# A minibinder on the helical face of a Roseobacteraceae cytochrome c

The binder covered a mostly helical face of this cytochrome c from Roseobacteraceae. One target helix ran through the site, presenting hydrophobic side chains and then a glycine-rich stretch that ended in a loop. Beside it lay part of the C-terminal helix and the polar tail of the chain.

Target sequence: MKKIVTVLAAAAILSGGATVAQEYKNQIKARQGTMWVIALNLGTLGGMAKGETEYDAEAATMAAESIQAASNVHFASLFPEGSDGEMNEGSTAKPTIAGDLAGFNEKWAALGAAADKAVAEVGTGTEALGPVMGALGGACKSCHETYRIPQ

Starting binder, 69 residues: SNFFNYYDDRARDRFMDLFWDVMDENGFDADFFDTLADRVRASGDPNVFDVFEDFLEQQGMGDYLDELR

Structure prediction before any mutation:
């Protein structure tokens, strides 16, 4: 009786470990893809802000709208317990996210607020780009300081 | 270029780590792309530099990229 229970528990642990790593690959890809959408559109705005590309009000607004759309993803739902960078190679997420979804959601909402302002303002002229980039970058940094493993 | 099929996931992941490292350290300031370029070169991985080049090309920053070369 005791030996059978011990063997089943050990087998469950080993199976669970392998399943856990494989189980979260899709969530990690989704998180990374969301961050790629933001990075690409920050790059579009940044190129215009630096004068490396010609300012285009429509293109700037579309880039801001894409960041805003990404901010409406229910991002915290992609961080189930055990999906963090300590348990999963290739993730940079701290394990503390799953235990502090309210704090994480506040940081994510701050990105949404910065994106709403960006959508309203980047089409008004190249001079709007600097302040908008500062606000968007600050929201990214603020969340990462608390919830991203430094690389 | 075929950004998602050209490089393995590790080079793309490493580039994004460097991108967000620079963002987190400095914000999105006037030197952002220059700082990022320095970090990509310091990585010593030509595949990561290729991802960075494709990123810049997708942004229309080919002239900036030519100055880095």
């Amino acid at each position: 009786m005791k030996k059978i229970v011990t063997v089943l528990a050990a087998a469950a642990i080993l199976s669970g470990g392998a399943t856990v790593a494989q189980e979260y690959k899709n969530q990690i890809k989704a998180r990374q893809g969301t961050m790629w959408v933001i990075a690409l559109n920050l790059g579009t705005l940044g190129g215009m802000a630096k004068g490396e590309t010609e300012y285009d009000a429509e293109a700037a607004t579309m880039a801001a709208e894409s960041i805003q759309a990404a901010s409406n993803v229910h991002f915290a739902s992609l961080f189930p317990e055990g999906s963090d960078g300590e348990m999963n190679e290739g993730s940079t997420a701290k394990p503390t996210i799953a235990g502090d979804l309210a704090g994480f959601n506040e940081k994510w909402a701050a990105l949404g607020a910065a994106a709403d302002k960006a959508v309203a303002e980047v089409g008004t002229g190249t001079e709007a780009l600097g302040p908008v980039m500062g606000a968007l970058g600050g929201a990214c940094k603020s969340c990462h300081e608390t919830y991203r493993i430094p690389q | 270029s075929n950004f998602f099929n050209y490089y393995d996931d590790r080079a793309r992941d490493r580039f994004m780590d460097l991108f967000w490292d620079v963002m987190d350290e400095n914000g999105f300031d006037a030197d952002f792309f220059d700082t990022l370029a320095d970090r990509v070169r310091a990585s010593g991985d030509p595949n990561v530099f290729d991802v960075f080049e494709d990123f810049l090309e997708q942004q229309g920053m080919g002239d900036y990229l030519d100055e880095l070369r």

All structures and binding outcomes here came from computational prediction, not from measurement. A script chose the swaps, all in the binder, and each mutant was built on and compared with the working design, the best one up to that point.

## Helix 1 and the target's C-terminal end

The modeled complex suggested that proline in place of Asp21 loosened binding greatly. The aspartate had formed a salt bridge with target Arg148 and rested against Gln151, whereas the mutant had no reliable pose. Proline cannot donate a backbone hydrogen bond, so it probably disrupted the binder's helix 1.

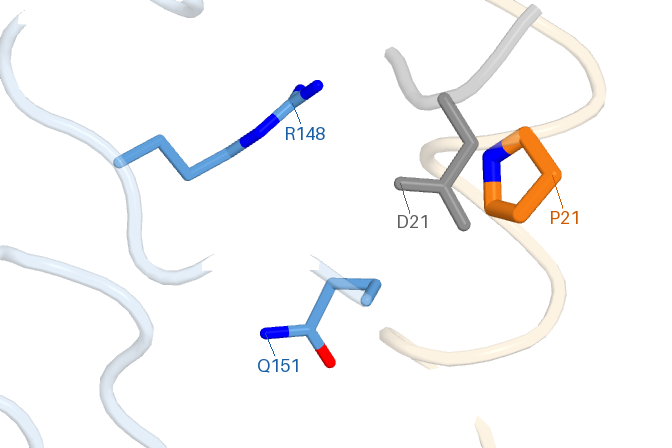
Proline in place of binder Asp21, near target Arg148 and Gln151; close-ups show the old side chain in gray, the new in orange and target residues in blue. Dashes in these pictures mark polar contacts in a single prediction; a bond that most other predictions lack is treated as absent in the text.

With glutamine in place of Asp24, the binder's predicted hold weakened sharply. Asp24 had hydrogen-bonded to target His144 and paired with Arg148, and without it no dependable pose emerged. The longer, neutral side chain presumably could not serve both partners.

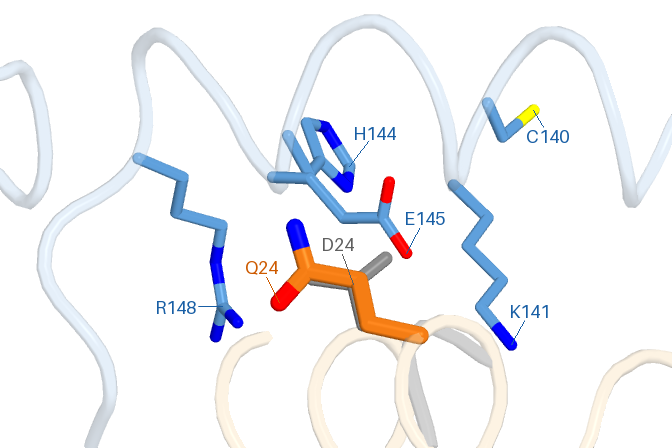
Glutamine in place of Asp24, laid onto the earlier pose, near target His144 and Arg148.

The mutant with lysine in place of Asp21 and methionine in place of Gln59 was expected to bind far more weakly. Its placement was uncertain. Lysine may have been repelled by target Arg148, while methionine could not reproduce Gln59's hydrogen bonds to target Leu40 and Thr44; the two effects could not be separated.

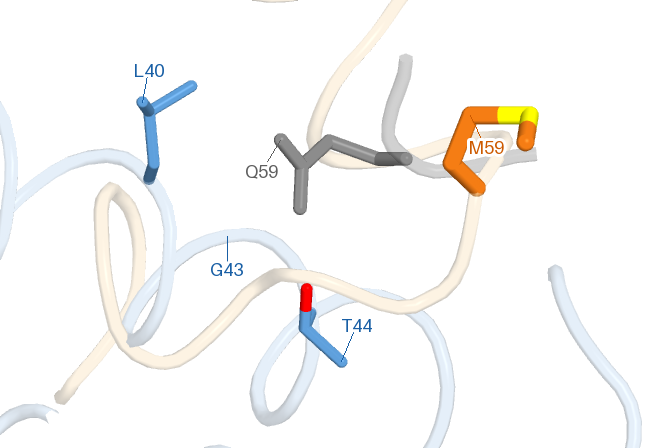
Methionine in place of Gln59, laid onto the earlier pose, near target Leu40, Gly43 and Thr44.

Given glutamate in place of Arg14 and leucine in place of Trp20, the complex was predicted to be much less stable. Trp20 had nestled among target Met35, Ile38, Ala39, Leu42, Cys140 and His144, but leucine reached only His144 and Arg148. Arg14 had merely grazed target Gln151, so the vacated pocket was the likelier cause, though neither swap was tried alone.

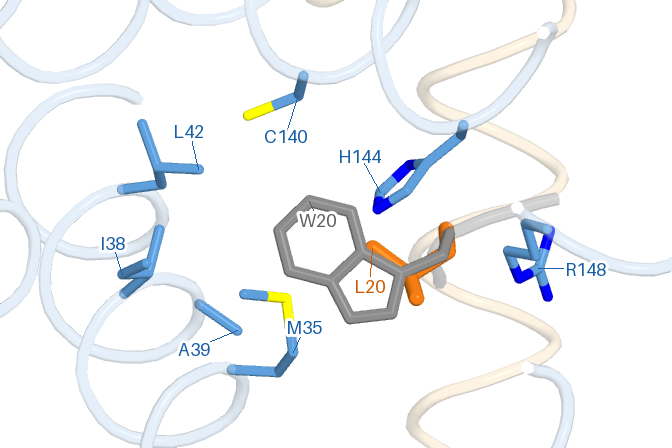
Leucine in place of Trp20, with target Met35, Ile38, Ala39, Leu42, Cys140, His144 and Arg148.

## Along the target's central helix

Modeling suggested that tyrosine in place of Phe19, together with asparagine in place of Tyr64, loosened binding. Both new residues kept the old contacts and added hydrogen bonds, to the backbone of target Ala39 and to Glu52 respectively. However, binder Phe55 and Met61 drew away from target Gly43 and Gly47, and the polar gains may not have repaid that packing.

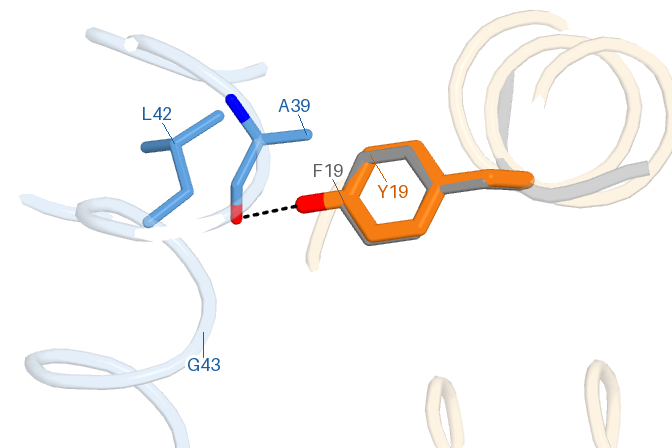
Tyrosine in place of Phe19, near target Ala39, Leu42 and Gly43.

With isoleucine in place of Gln59, the computed hold tightened. Isoleucine gave up the glutamine's hydrogen bonds and packed against target Leu40, Gly43 and Thr44, a patch that apparently suited a branched hydrophobic side chain. Elsewhere, binder Val51 met target Trp36 and Asp24 gained a backbone hydrogen bond with target Lys141. This mutant became the working design.

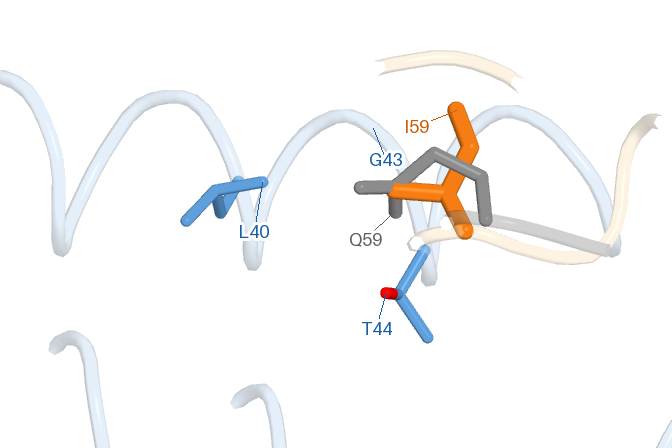
Isoleucine in place of Gln59, with target Leu40, Gly43 and Thr44.

The mutant with leucine in place of Met16 and valine in place of Phe19 was expected to bind about as well as the working design. Leucine stayed on target Trp36 and traded Ala39 for Met35, while the small valine scarcely reached Ala39. Either both swaps were mild or they offset each other, and the pair was not kept.

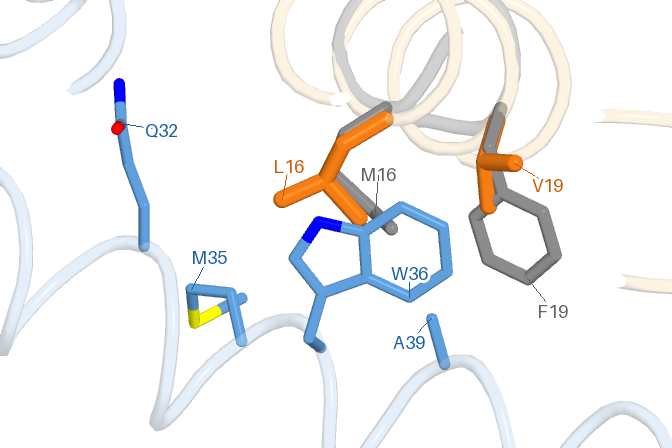
Leucine in place of Met16 and valine in place of Phe19, near target Gln32, Met35, Trp36 and Ala39.

Once the binder acquired tryptophan in place of Asp21 and threonine in place of Phe33, predicted stability fell steeply. No trustworthy pose remained. Phe33 had covered target Gly43, Gly46 and Lys50, a surface probably too broad for threonine, while tryptophan put a bulky ring into the polar site by target Arg148. Either could have been responsible.

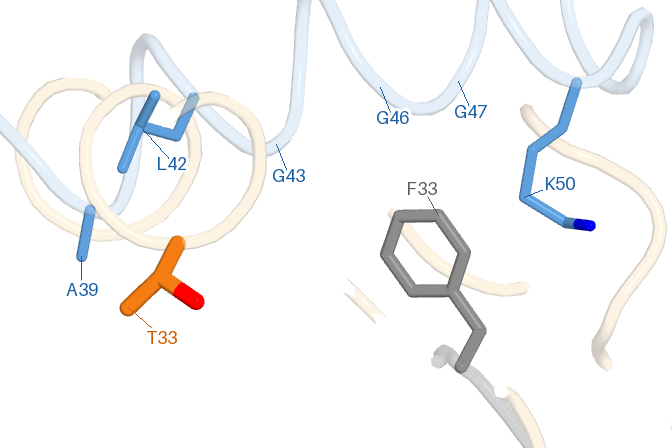
Threonine in place of Phe33, laid onto the earlier pose, near target Gly43, Gly46, Gly47 and Lys50.

## Around the rim of the interface

The modeled complex suggested that glutamate in place of Asp17 left binding essentially unchanged. It preserved the backbone hydrogen bond with target Arg148 and the contact with Gln151, and also reached Thr92. The extra length seemed to be tolerated without benefit, so Asp17 stayed.

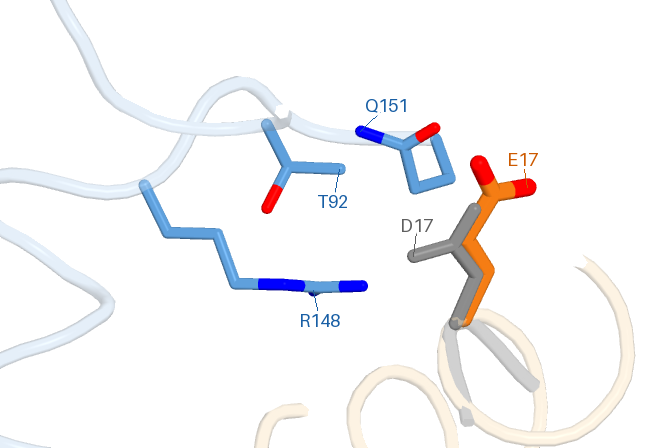
Glutamate in place of Asp17, with target Thr92, Arg148 and Gln151.

With tyrosine in place of Val51, the predicted hold became far looser. Valine had sat against target Trp36, and the mutant could not be placed with confidence. There may have been no room for another large ring there.

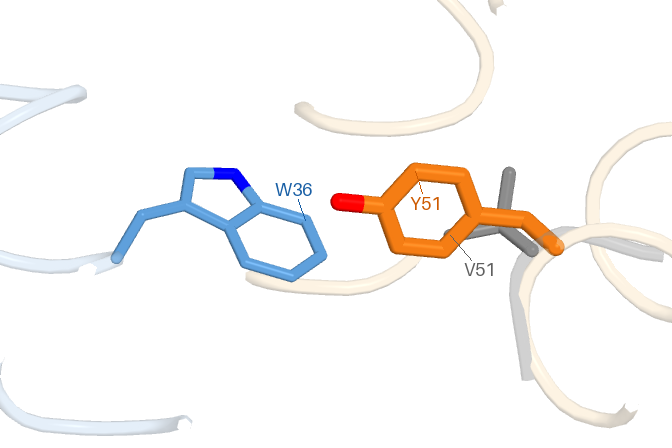
Tyrosine in place of Val51, laid onto the earlier pose, beside target Trp36.

The mutant with glutamine in place of Met23 and tyrosine in place of Phe33 was expected to bind much more weakly. Residue 33 left the target's glycine-rich stretch for Gly134 and Lys141 on the other helix, while residue 23 went from brushing target Leu42 and Gly137 to brushing Lys50. The binder had evidently shifted, perhaps because the added polar groups suited the original surface poorly.

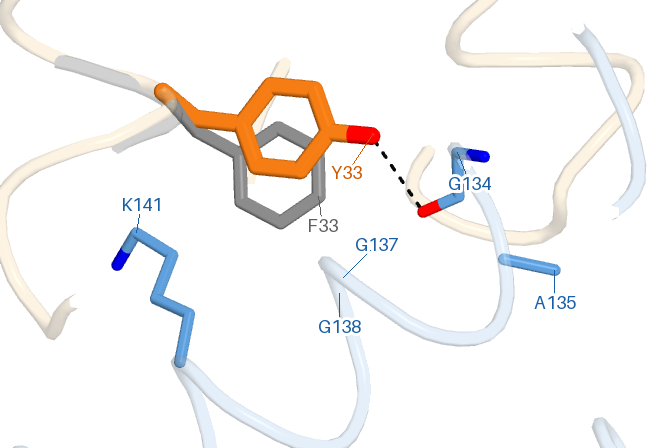
Tyrosine in place of Phe33, with the old binder laid onto the new pose, near target Gly134 and Lys141.

Given glutamine in place of Met61, the complex was computed to be far less stable. Glutamine still touched target Glu52, so the local contact did not explain the drop. Binder Phe33 lost target Gly46 and Lys50, and Ile59 lost Thr44, suggesting that methionine had helped seat these residues.

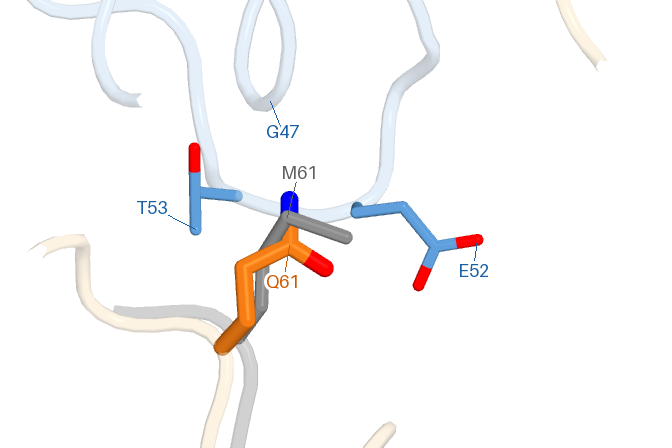
Glutamine in place of Met61, near target Gly47, Glu52 and Thr53.

Modeling suggested that leucine in place of Met16, combined with arginine in place of Glu67, tightened binding. Leucine again lay on target Met35 and Trp36. Glu67 had made no lasting contact, whereas arginine formed a salt bridge with target Glu52. That charge match was a plausible source of the gain, but neither swap was isolated, and both entered the working design.

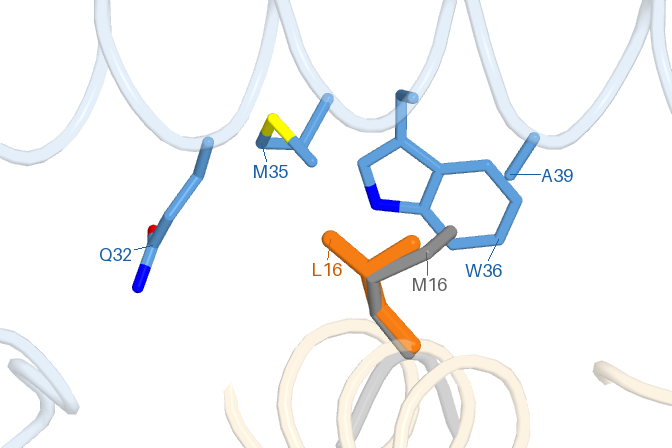
Leucine in place of Met16, near target Gln32, Met35, Trp36 and Ala39.

## Helix 1 and its adjoining loop

With asparagine in place of Asp21, the predicted hold was about the same. A hydrogen bond replaced the salt bridge to target Arg148, and packing on Gln151 persisted, although the hydrogen bond to its backbone disappeared. A small polar residue apparently sufficed even without charge. The working design retained Asp21.

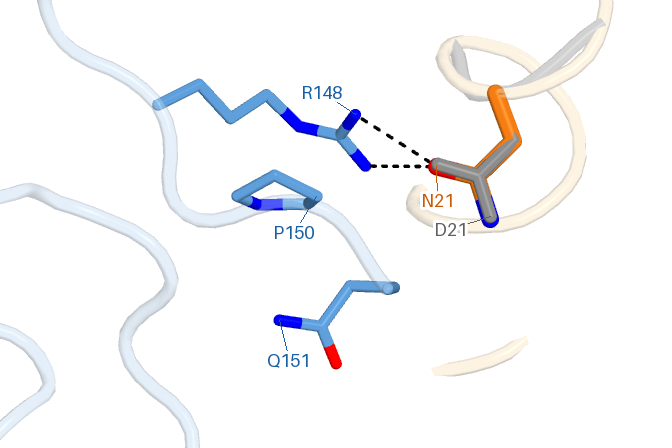
Asparagine in place of Asp21, with target Arg148, Pro150 and Gln151.

The mutant with leucine in place of Met23 was expected to bind on par with the working design. Methionine had only skimmed target Leu42 and Gly137, whereas leucine packed on Gly137. The closer contact seemed to add little, and the swap was not adopted.

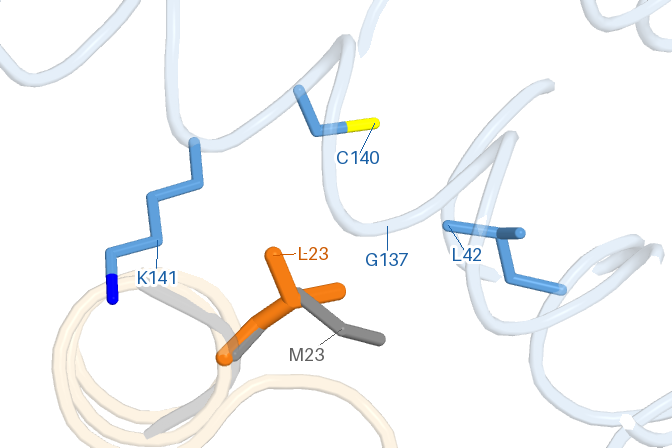
Leucine in place of Met23, near target Leu42, Gly137, Cys140 and Lys141.

With asparagine in place of both Asp13 and Asp21, the complex was predicted to remain about as stable. Asn21 again hydrogen-bonded to target Arg148. Asp13 had lightly touched target Lys29 and Gln32, and Asn13 grazed only Gln32. Neither charge appeared essential, and neither swap was kept.

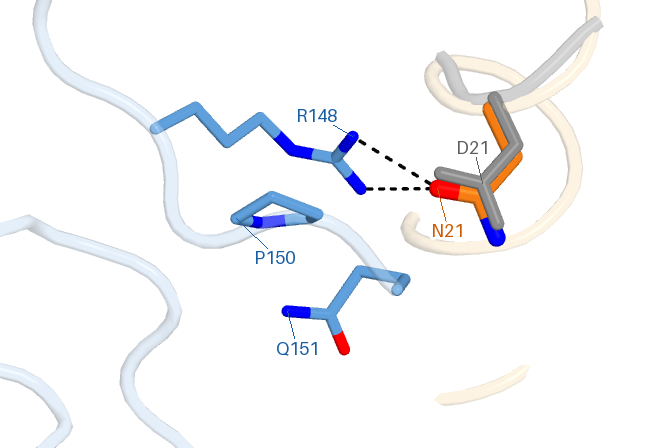
Asparagine in place of Asp21, beside target Arg148, Pro150 and Gln151.

The modeled complex suggested that leucine in place of Met23, with aspartate in place of Ala30, made little difference to binding. Leucine packed on target Gly137 and Lys141. Residue 30 kept its backbone hydrogen bond with target Lys50 but formed no salt bridge, which may explain the lack of gain. The pair was set aside.

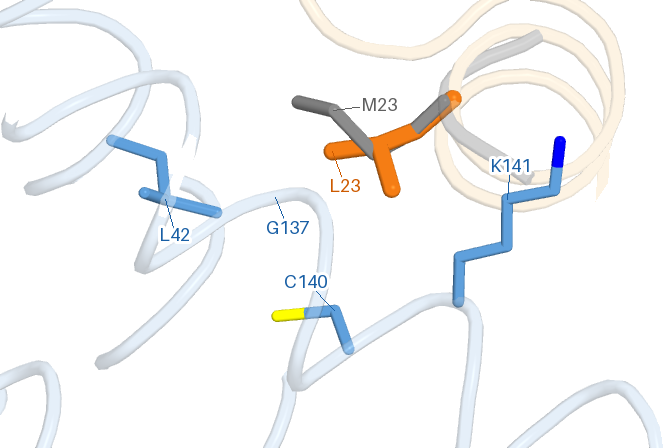
Leucine in place of Met23, beside target Leu42, Gly137, Cys140 and Lys141.

With only asparagine in place of Asp13, the computed hold was essentially unchanged. The slight touch on target Lys29 vanished and that on Gln32 remained, as would fit a peripheral position. Asp13 was retained.

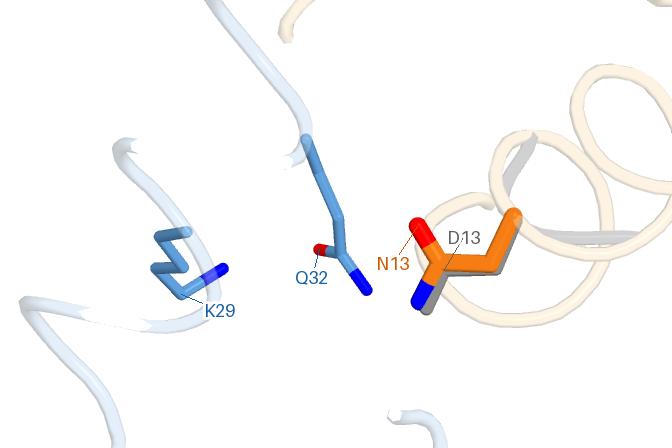
Asparagine in place of Asp13, near target Lys29 and Gln32.

## The interface as a whole

The best design carried isoleucine in place of Gln59, leucine in place of Met16 and arginine in place of Glu67. It was predicted to bind far better than the starting binder, with a confidently modeled interface.

Final sequence: SNFFNYYDDRARDRFLDLFWDVMDENGFDADFFDTLADRVRASGDPNVFDVFEDFLEQIGMGDYLDRLR

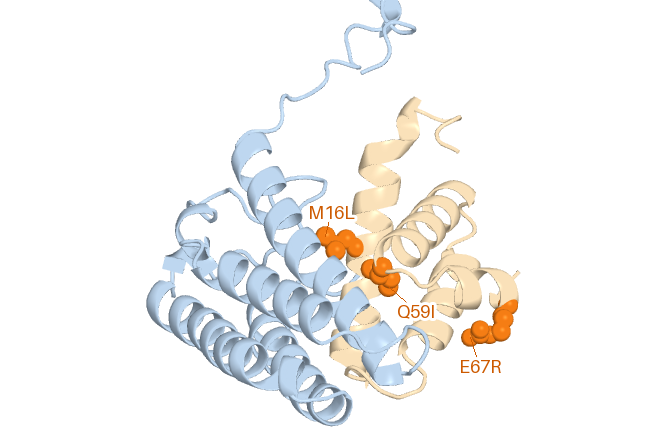
The final complex, with the target in pale blue, the binder in pale orange and side chains that differ from the start as orange spheres.

The predictions favored a hydrophobic center with well-matched polar edges. The binder's Trp20 filled the pocket between the target helices, and its Phe33 covered the glycine-rich stretch. Binder Ile59 suited target Leu40, Gly43 and Thr44, while Leu16 and the compact Val51 lay against target Trp36. At the edges, the models favored aspartate at binder position 24 for target His144 and Arg148, aspartate or asparagine at 21, and probably arginine at 67 opposite target Glu52. Binder positions 13, 17 and 23 accepted conservative swaps.

The predictions argued against proline at binder position 21, a large ring at 51, and glutamine at 24 or 61. Less certainly, because other swaps accompanied them, they disfavored shrinking Trp20, making Phe33 smaller or more polar, and putting positive charge or bulk at position 21.